# Shaping a helical minibinder against a Neochlamydia Nif11 domain protein

The target was a Nif11 domain-containing protein from an unclassified Neochlamydia, and the sequence used may represent a single domain of it.

Target sequence: MLNEEEVNNVFNRLKEHPSLLESIRDLLDITEGVKGIEVADDAEFALIPEVRGLGKKCLEDWAKHQVNEQEAKTREMKLRQHSKKN

The site was a broad, mostly helical surface where hydrophobic patches lay among charged and polar side chains. A 92-residue minibinder set two long helices against it.

Starting binder sequence: HEEEIEEEIFNVIAQLAANVISFRDEVEMKVTEFLRKLKKAKSKGEGEEVIEEIKEEFEEGLIKLIAELLDAIDEAIERIEELLEELEELEQ

Structure prediction before any mutation:
Amino acid sequence: MLNEEEVNNVFNRLKEHPSLLESIRDLLDITEGVKGIEVADDAEFALIPEVRGLGKKCLEDWAKHQVNEQEAKTREMKLRQHSKKN
Amino acid sequence: HEEEIEEEIFNVIAQLAANVISFRDEVEMKVTEFLRKLKKAKSKGEGEEVIEEIKEEFEEGLIKLIAELLDAIDEAIERIEELLEELEELEQ
Repeated sequence: MLNEEEVNNVFNRLKEHPSLLESIRDLLDITEGVKGIEVADDAEFALIPEVRGLGKKCLEDWAKHQVNEQEAKTREMKLRQHSKKN
Repeated sequence: HEEEIEEEIFNVIAQLAANVISFRDEVEMKVTEFLRKLKKAKSKGEGEEVIEEIKEEFEEGLIKLIAELLDAIDEAIERIEELLEELEELEQ
């Protein structure tokens, strides 16, 4: 099935992205908790919002806190001068 | 010059944003397929072994998508760091 080394490597790398890791854990908690058909509709209602929020959380947390602060400085300078070259 | 470097940094950020959106869409597709297979297996009266296989297939697919996203993030950070070093050298 899955290579245990590959799985461990992915989760170790995820630890550097705490907002993404939290979202992945929340998503997995829902899917692992599906034991009966009666709860499948409830799981669907919970899963769809989690999935739709993944991209936003990843971009906002990771980029703003670590990299995006530096890039926002650079982007602000560029946006004032040449943001619409196209 | 500096304008070209700043434009490249913006392009790297835009590509990372596109990769994150693609990741979200791919995960949504995996989740939808997981739910579809689970509902079908339950309606056919299949046992716990089939349900666990469906969960394992979803988890394997999800882990692969996560790895691809992490690779894209690492590449973007490396490229941005290189570009920031170039920009700093130009500004004396």

Every structure and binding outcome here was computed, with nothing measured in the lab. In each round, a script made one or more swaps in the template, meaning the best binder so far.

## The hydrophobic middle and its charged borders

In round 1, K39R+I66V raised predicted affinity and became the template. On the binder's first helix, Arg39 kept lysine's salt bridges to the target's Asp41 and Glu44. On the second, the smaller Val66 still met target Val10, Leu14 and Ile24. Binder Leu62 gained target Ile24 and Leu27, while binder Phe58 lost that leucine. The surfaces may have settled differently, but neither swap was tested alone.

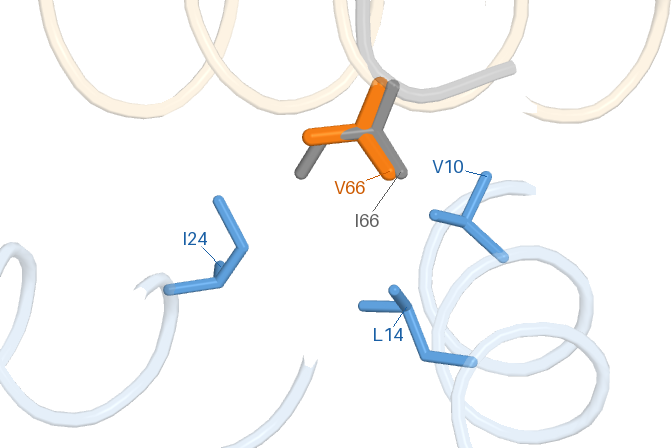
I66V beside target Val10, Leu14 and Ile24, with the old side chain gray, the new one orange and target residues blue. Throughout, dashed lines are the polar contacts of just the one model drawn; a bond that most other predictions lack is treated as absent in the text.

Round 2 tried E6I+K55A+I63L, which was predicted to bind more weakly. In the template, Glu6 had no steady partner, Lys55 hydrogen-bonded to the target backbone at Glu32 and Val34, and Ile63 nestled against target Leu2, Val10 and Phe11. The variant could not be placed reliably. Alanine cannot make lysine's side-chain bonds and leucine branches differently from isoleucine, so either could have mattered.

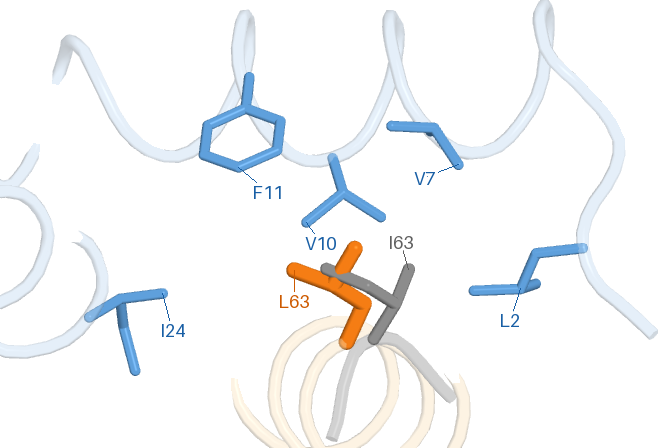
I63L among target Leu2, Val7, Val10, Phe11 and Ile24.

L70F, alone in round 3, lowered predicted affinity. Binder Leu70 had rested against target Arg13, Leu14 and His17, with a backbone hydrogen bond to the arginine. No dependable arrangement emerged for phenylalanine, whose rigid ring may have been too bulky here.

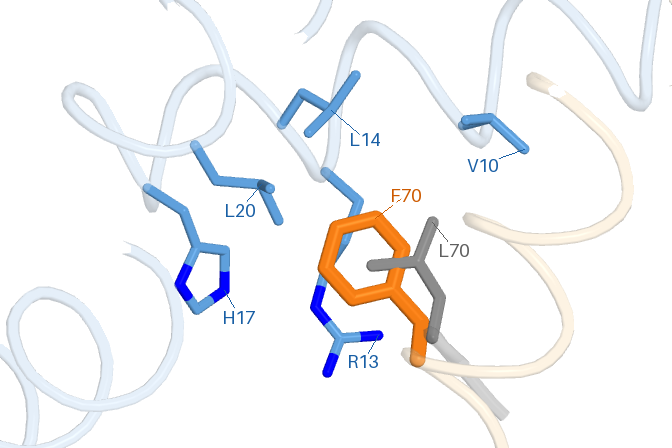
L70F near target Arg13, Leu14 and His17.

With L35V+I63R in round 4, predicted affinity was far lower. Binder Leu35 had leaned on target Glu44, and binder Ile63 on the hydrophobic patch around target Phe11. Burying arginine's charge in that patch was a plausible cost, although the complex was too uncertain to show it and valine may have contributed.

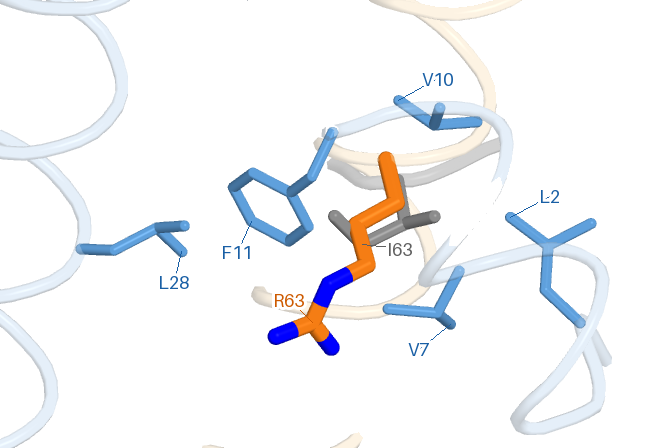
I63R with target Leu2, Val7, Val10, Phe11 and Leu28.

Round 5's F34Y+D71F was predicted to bind far more weakly. Binder Phe34 had touched target Thr31 and Leu47, while binder Asp71 formed a salt bridge with target Arg13. The swaps added a hydroxyl to a packing ring and removed the bridge's negative charge. Either might have hurt, and the modelled placement was unreliable.

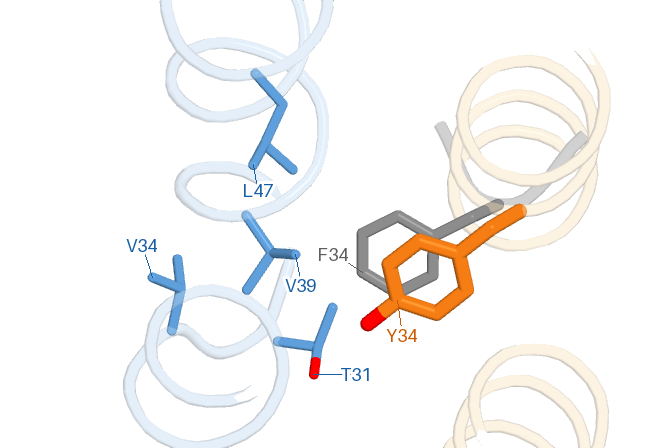
F34Y beside target Thr31, Val34, Val39 and Leu47.

In round 6, F58L weakened predicted binding. The binder's Phe58, on the second helix, had lain against target Thr31. Leucine is hydrophobic too, so its shorter reach was a possible cause, though there was no trustworthy structure to inspect.

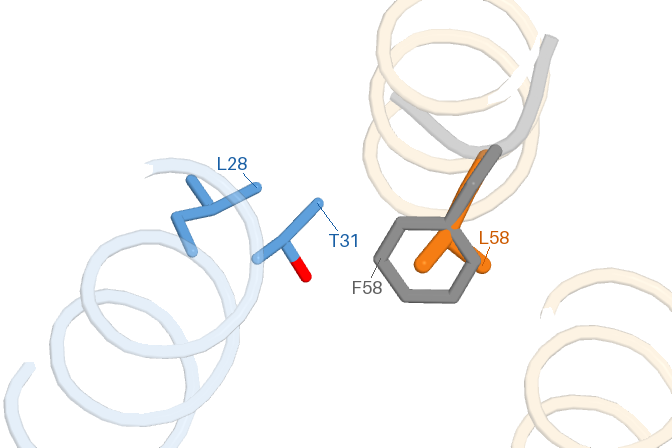
F58L next to target Leu28 and Thr31.

## Around the target's Trp62, Thr31 and Glu44

Round 7 brought I77S, which was predicted to bind more tightly and was carried forward. Binder Ile77, farther along the second helix, had only grazed target Trp62. Serine hydrogen-bonded to both Trp62 and Gln66 of the target. This lone swap suggested that a small polar group with partners can be worth more than a hydrophobic one with little to touch.

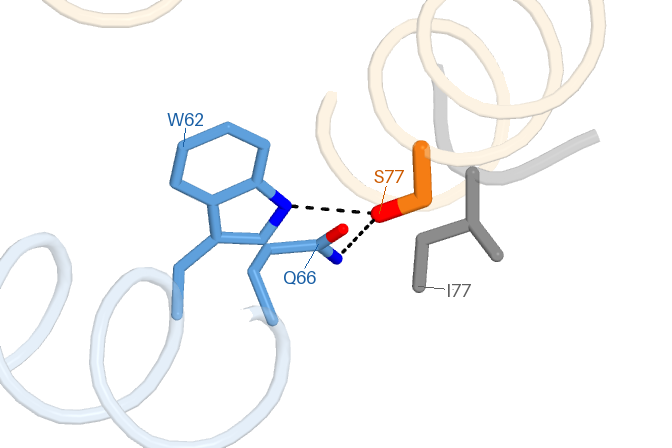
I77S with target Trp62 and Gln66.

F58M left predicted affinity about the same in round 8, and the template kept Phe58. Methionine preserved the contact with target Thr31, amid small shifts elsewhere. Its long, flexible side chain may have covered a distance that leucine could not.

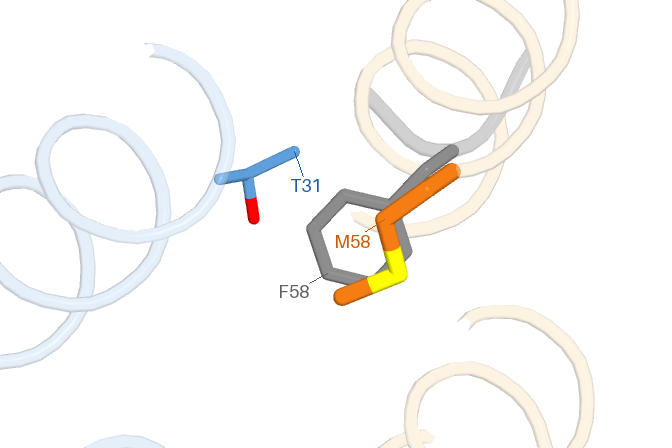
F58M beside target Thr31.

Predicted affinity fell with L35N+A67E in round 9. Binder Asn35 still touched target Glu44, and Glu67 met target Val10, which alanine had merely brushed. Binder Leu38, however, lost target Val34. Both swaps put polar groups in packing positions, perhaps stripping away water without hydrogen bonds in return.

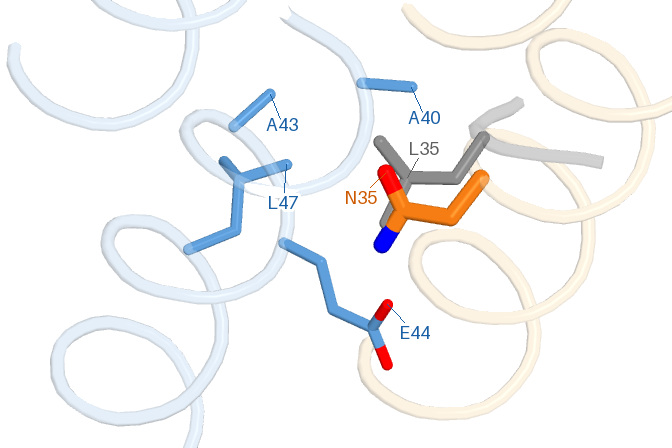
L35N among target Ala40, Ala43, Glu44 and Leu47.

Round 10 paired V31E+F34W, and predicted binding was far weaker. Binder Val31 had contacted target Leu47 and Val51, whereas glutamate kept only Leu47. Binder Trp34 reached beyond target Thr31 to Val34, Ala43 and Leu47, but binder Leu38 lost its packing and Lys55 its bond to the target's Glu32 backbone. A buried charge, crowding or both may have outweighed the added contacts.

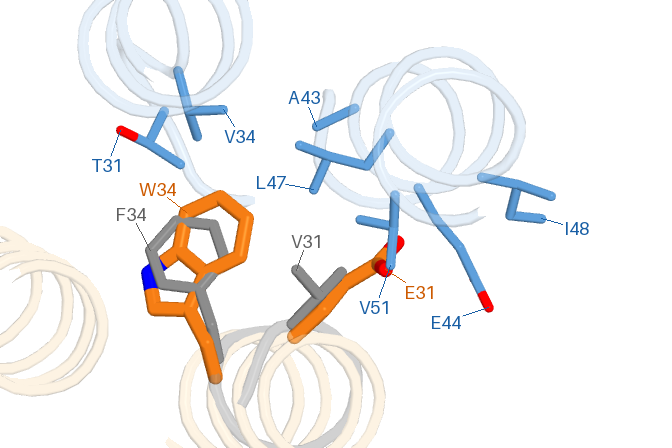
V31E+F34W with target Thr31, Val34, Ala43, Leu47 and Val51.

## The patches at the target's Cys58 and Val10

In round 11, V20I+E59K+I73F was predicted to bind more tightly and became the template. Binder Ile20 kept valine's contacts with target Gly55, Cys58 and Leu59. Lys59 stayed against target Leu28 while removing a negative charge near target Glu32. Phe73 retained target His17 and Cys58 and added Trp62. Reduced repulsion and fuller packing were both reasonable explanations, but their shares could not be separated.

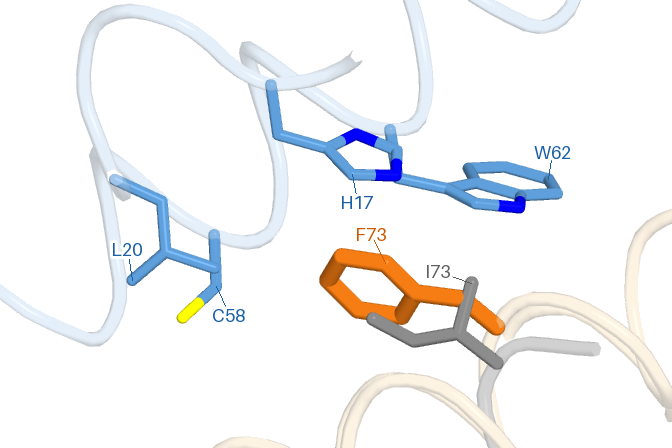
I73F among target His17, Leu20, Cys58 and Trp62.

V66I+S77A gave lower predicted affinity in round 12. Binder Ile66 touched the same target residues as valine, but neighboring Leu62 lost target Leu27. Ala77, lacking a hydroxyl, gave up the hydrogen bonds to target Trp62 and Gln66. The result agreed with rounds 1 and 7 without isolating either position.

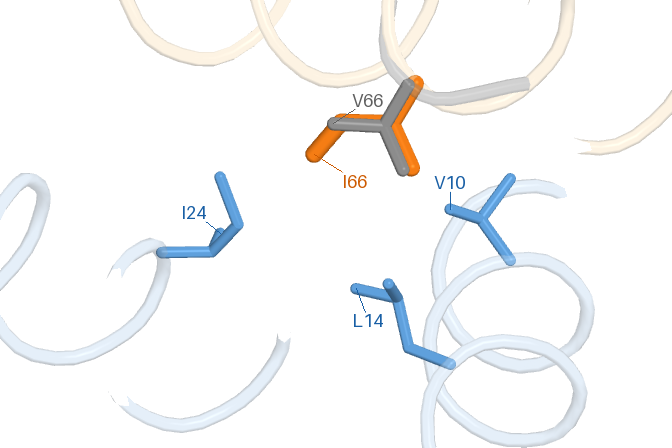
V66I beside target Val10, Leu14 and Ile24.

Round 13's I80V made no appreciable difference to predicted binding and was not kept. Both side chains, late in the binder's second helix, reached target Trp62, so isoleucine's extra carbon seemed dispensable.

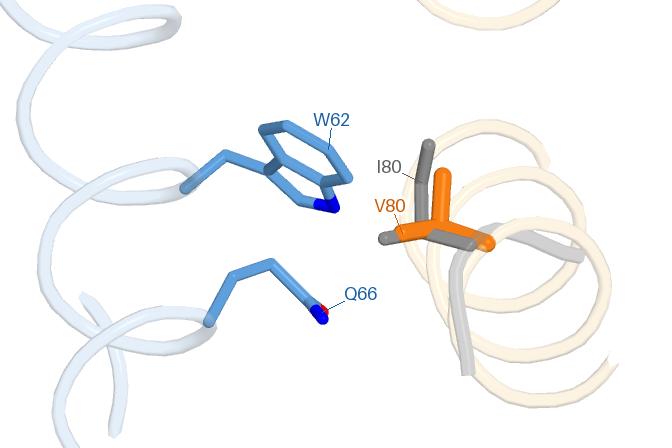
I80V near target Trp62 and Gln66.

For F23Y+A67Y in round 14, predicted affinity dropped steeply. Binder Phe23 had sat against target Leu54 and Cys58, but tyrosine held no steady contact, possibly because its hydroxyl was unwelcome in that nonpolar setting. Binder Tyr67 met target Val10 where alanine had hardly reached, and its bulk could also have been costly.

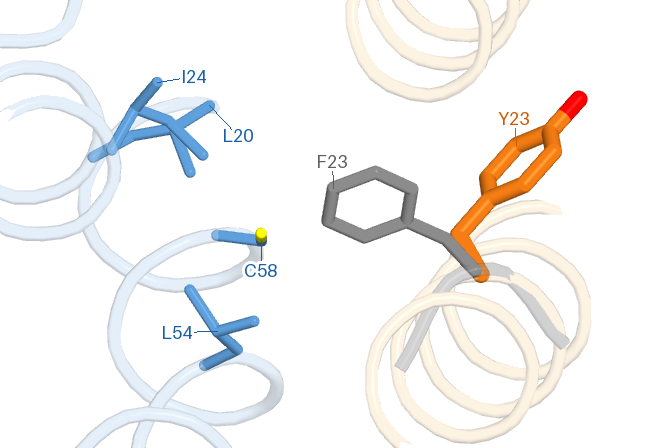
F23Y with target Leu20, Ile24, Leu54 and Cys58.

Round 15 tested F34L+S77N, which was predicted to bind more weakly. Binder Phe34 had pressed against target Thr31 and Val34, while leucine only skimmed Thr31 and Leu47. Asn77 kept the hydrogen bonds to target Trp62 and Gln66, and binder Lys59 gained a salt bridge to target Glu32. Looser packing was a likely cost, though binder Phe73 also lost target Cys58, and the larger asparagine could have played a part.

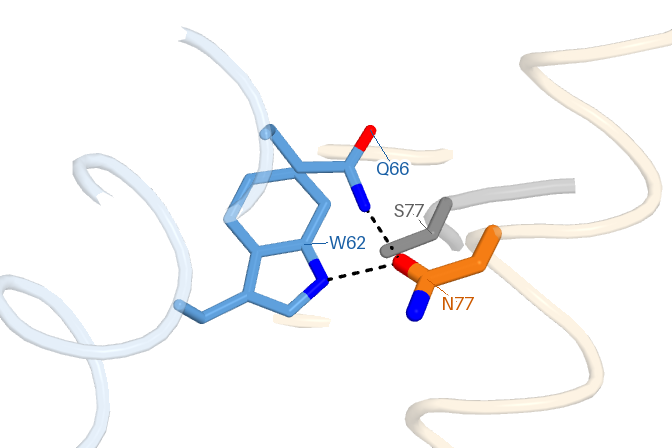
S77N beside target Trp62 and Gln66.

I20L+R39K+I63T lowered predicted affinity in round 16. Each position shed a partner: Leu20 lost target Gly55, Lys39 lost target Ala40 and the Asp41 salt bridge, and the smaller, more polar Thr63 lost target Phe11. New contacts elsewhere apparently did not compensate.

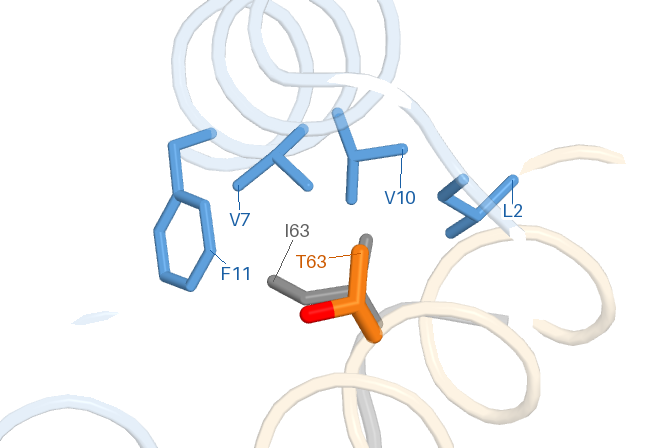
I63T among target Leu2, Val7, Val10 and Phe11.

## The edges at the target's Val51 and Gln66

In round 17, E28L+E81N raised predicted affinity, and both swaps were kept. Binder Leu28 maintained glutamate's contact with target Val51, offering it a nonpolar neighbor. Binder position 81 traded a salt bridge with target Lys73 for a hydrogen bond to target Gln66. Exposed salt bridges often contribute little because water competes for them, so the trade may have been cheap, though either swap could have supplied the gain.

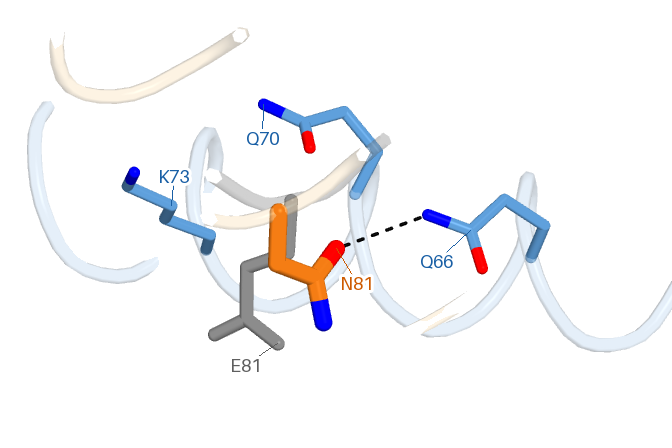
E81N near target Gln66, Gln70 and Lys73.

## The whole interface

Round 17 produced the best design overall, carrying V20I+E28L+K39R+E59K+I66V+I73F+I77S+E81N. It was predicted to bind far more tightly than the start, with a confidently modelled interface.

Final binder sequence: HEEEIEEEIFNVIAQLAANIISFRDEVLMKVTEFLRKLRKAKSKGEGEEVIEEIKEEFKEGLIKLVAELLDAFDEASERINELLEELEELEQ

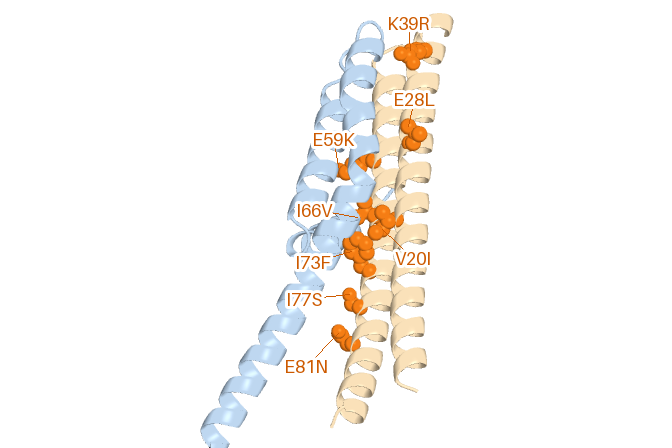
The final complex, with the target pale blue, the binder pale orange and side chains that differ from the start as orange spheres.

The predictions favored a closely fitted hydrophobic face. On the binder's first helix, that meant aliphatic residues at 20, 28, 31 and 35, with phenylalanines at 23 and 34. On the second, it meant phenylalanine or methionine at 58, then Leu62, Ile63, Val66, Leu70 and Phe73, with isoleucine or valine at 80. Many of these preferences came from combined swaps and remained tentative.

Around that face, the favored binders gave polar side chains specific partners: Arg39 for target Asp41 and Glu44, Lys55 for the target backbone, Asp71 and Asp74 for target Arg13, Ser77 for target Trp62 and Gln66, and Asn81 for that same glutamine. They also dropped the acid at binder position 59, near target Glu32.

The clearest things the predictions disfavored on the binder were phenylalanine at 70 and leucine at 58. With less certainty about individual causes, they also argued against charges at 31 or 63, tyrosine at 23, any of the tested replacements for Phe34, and large or charged residues at 67.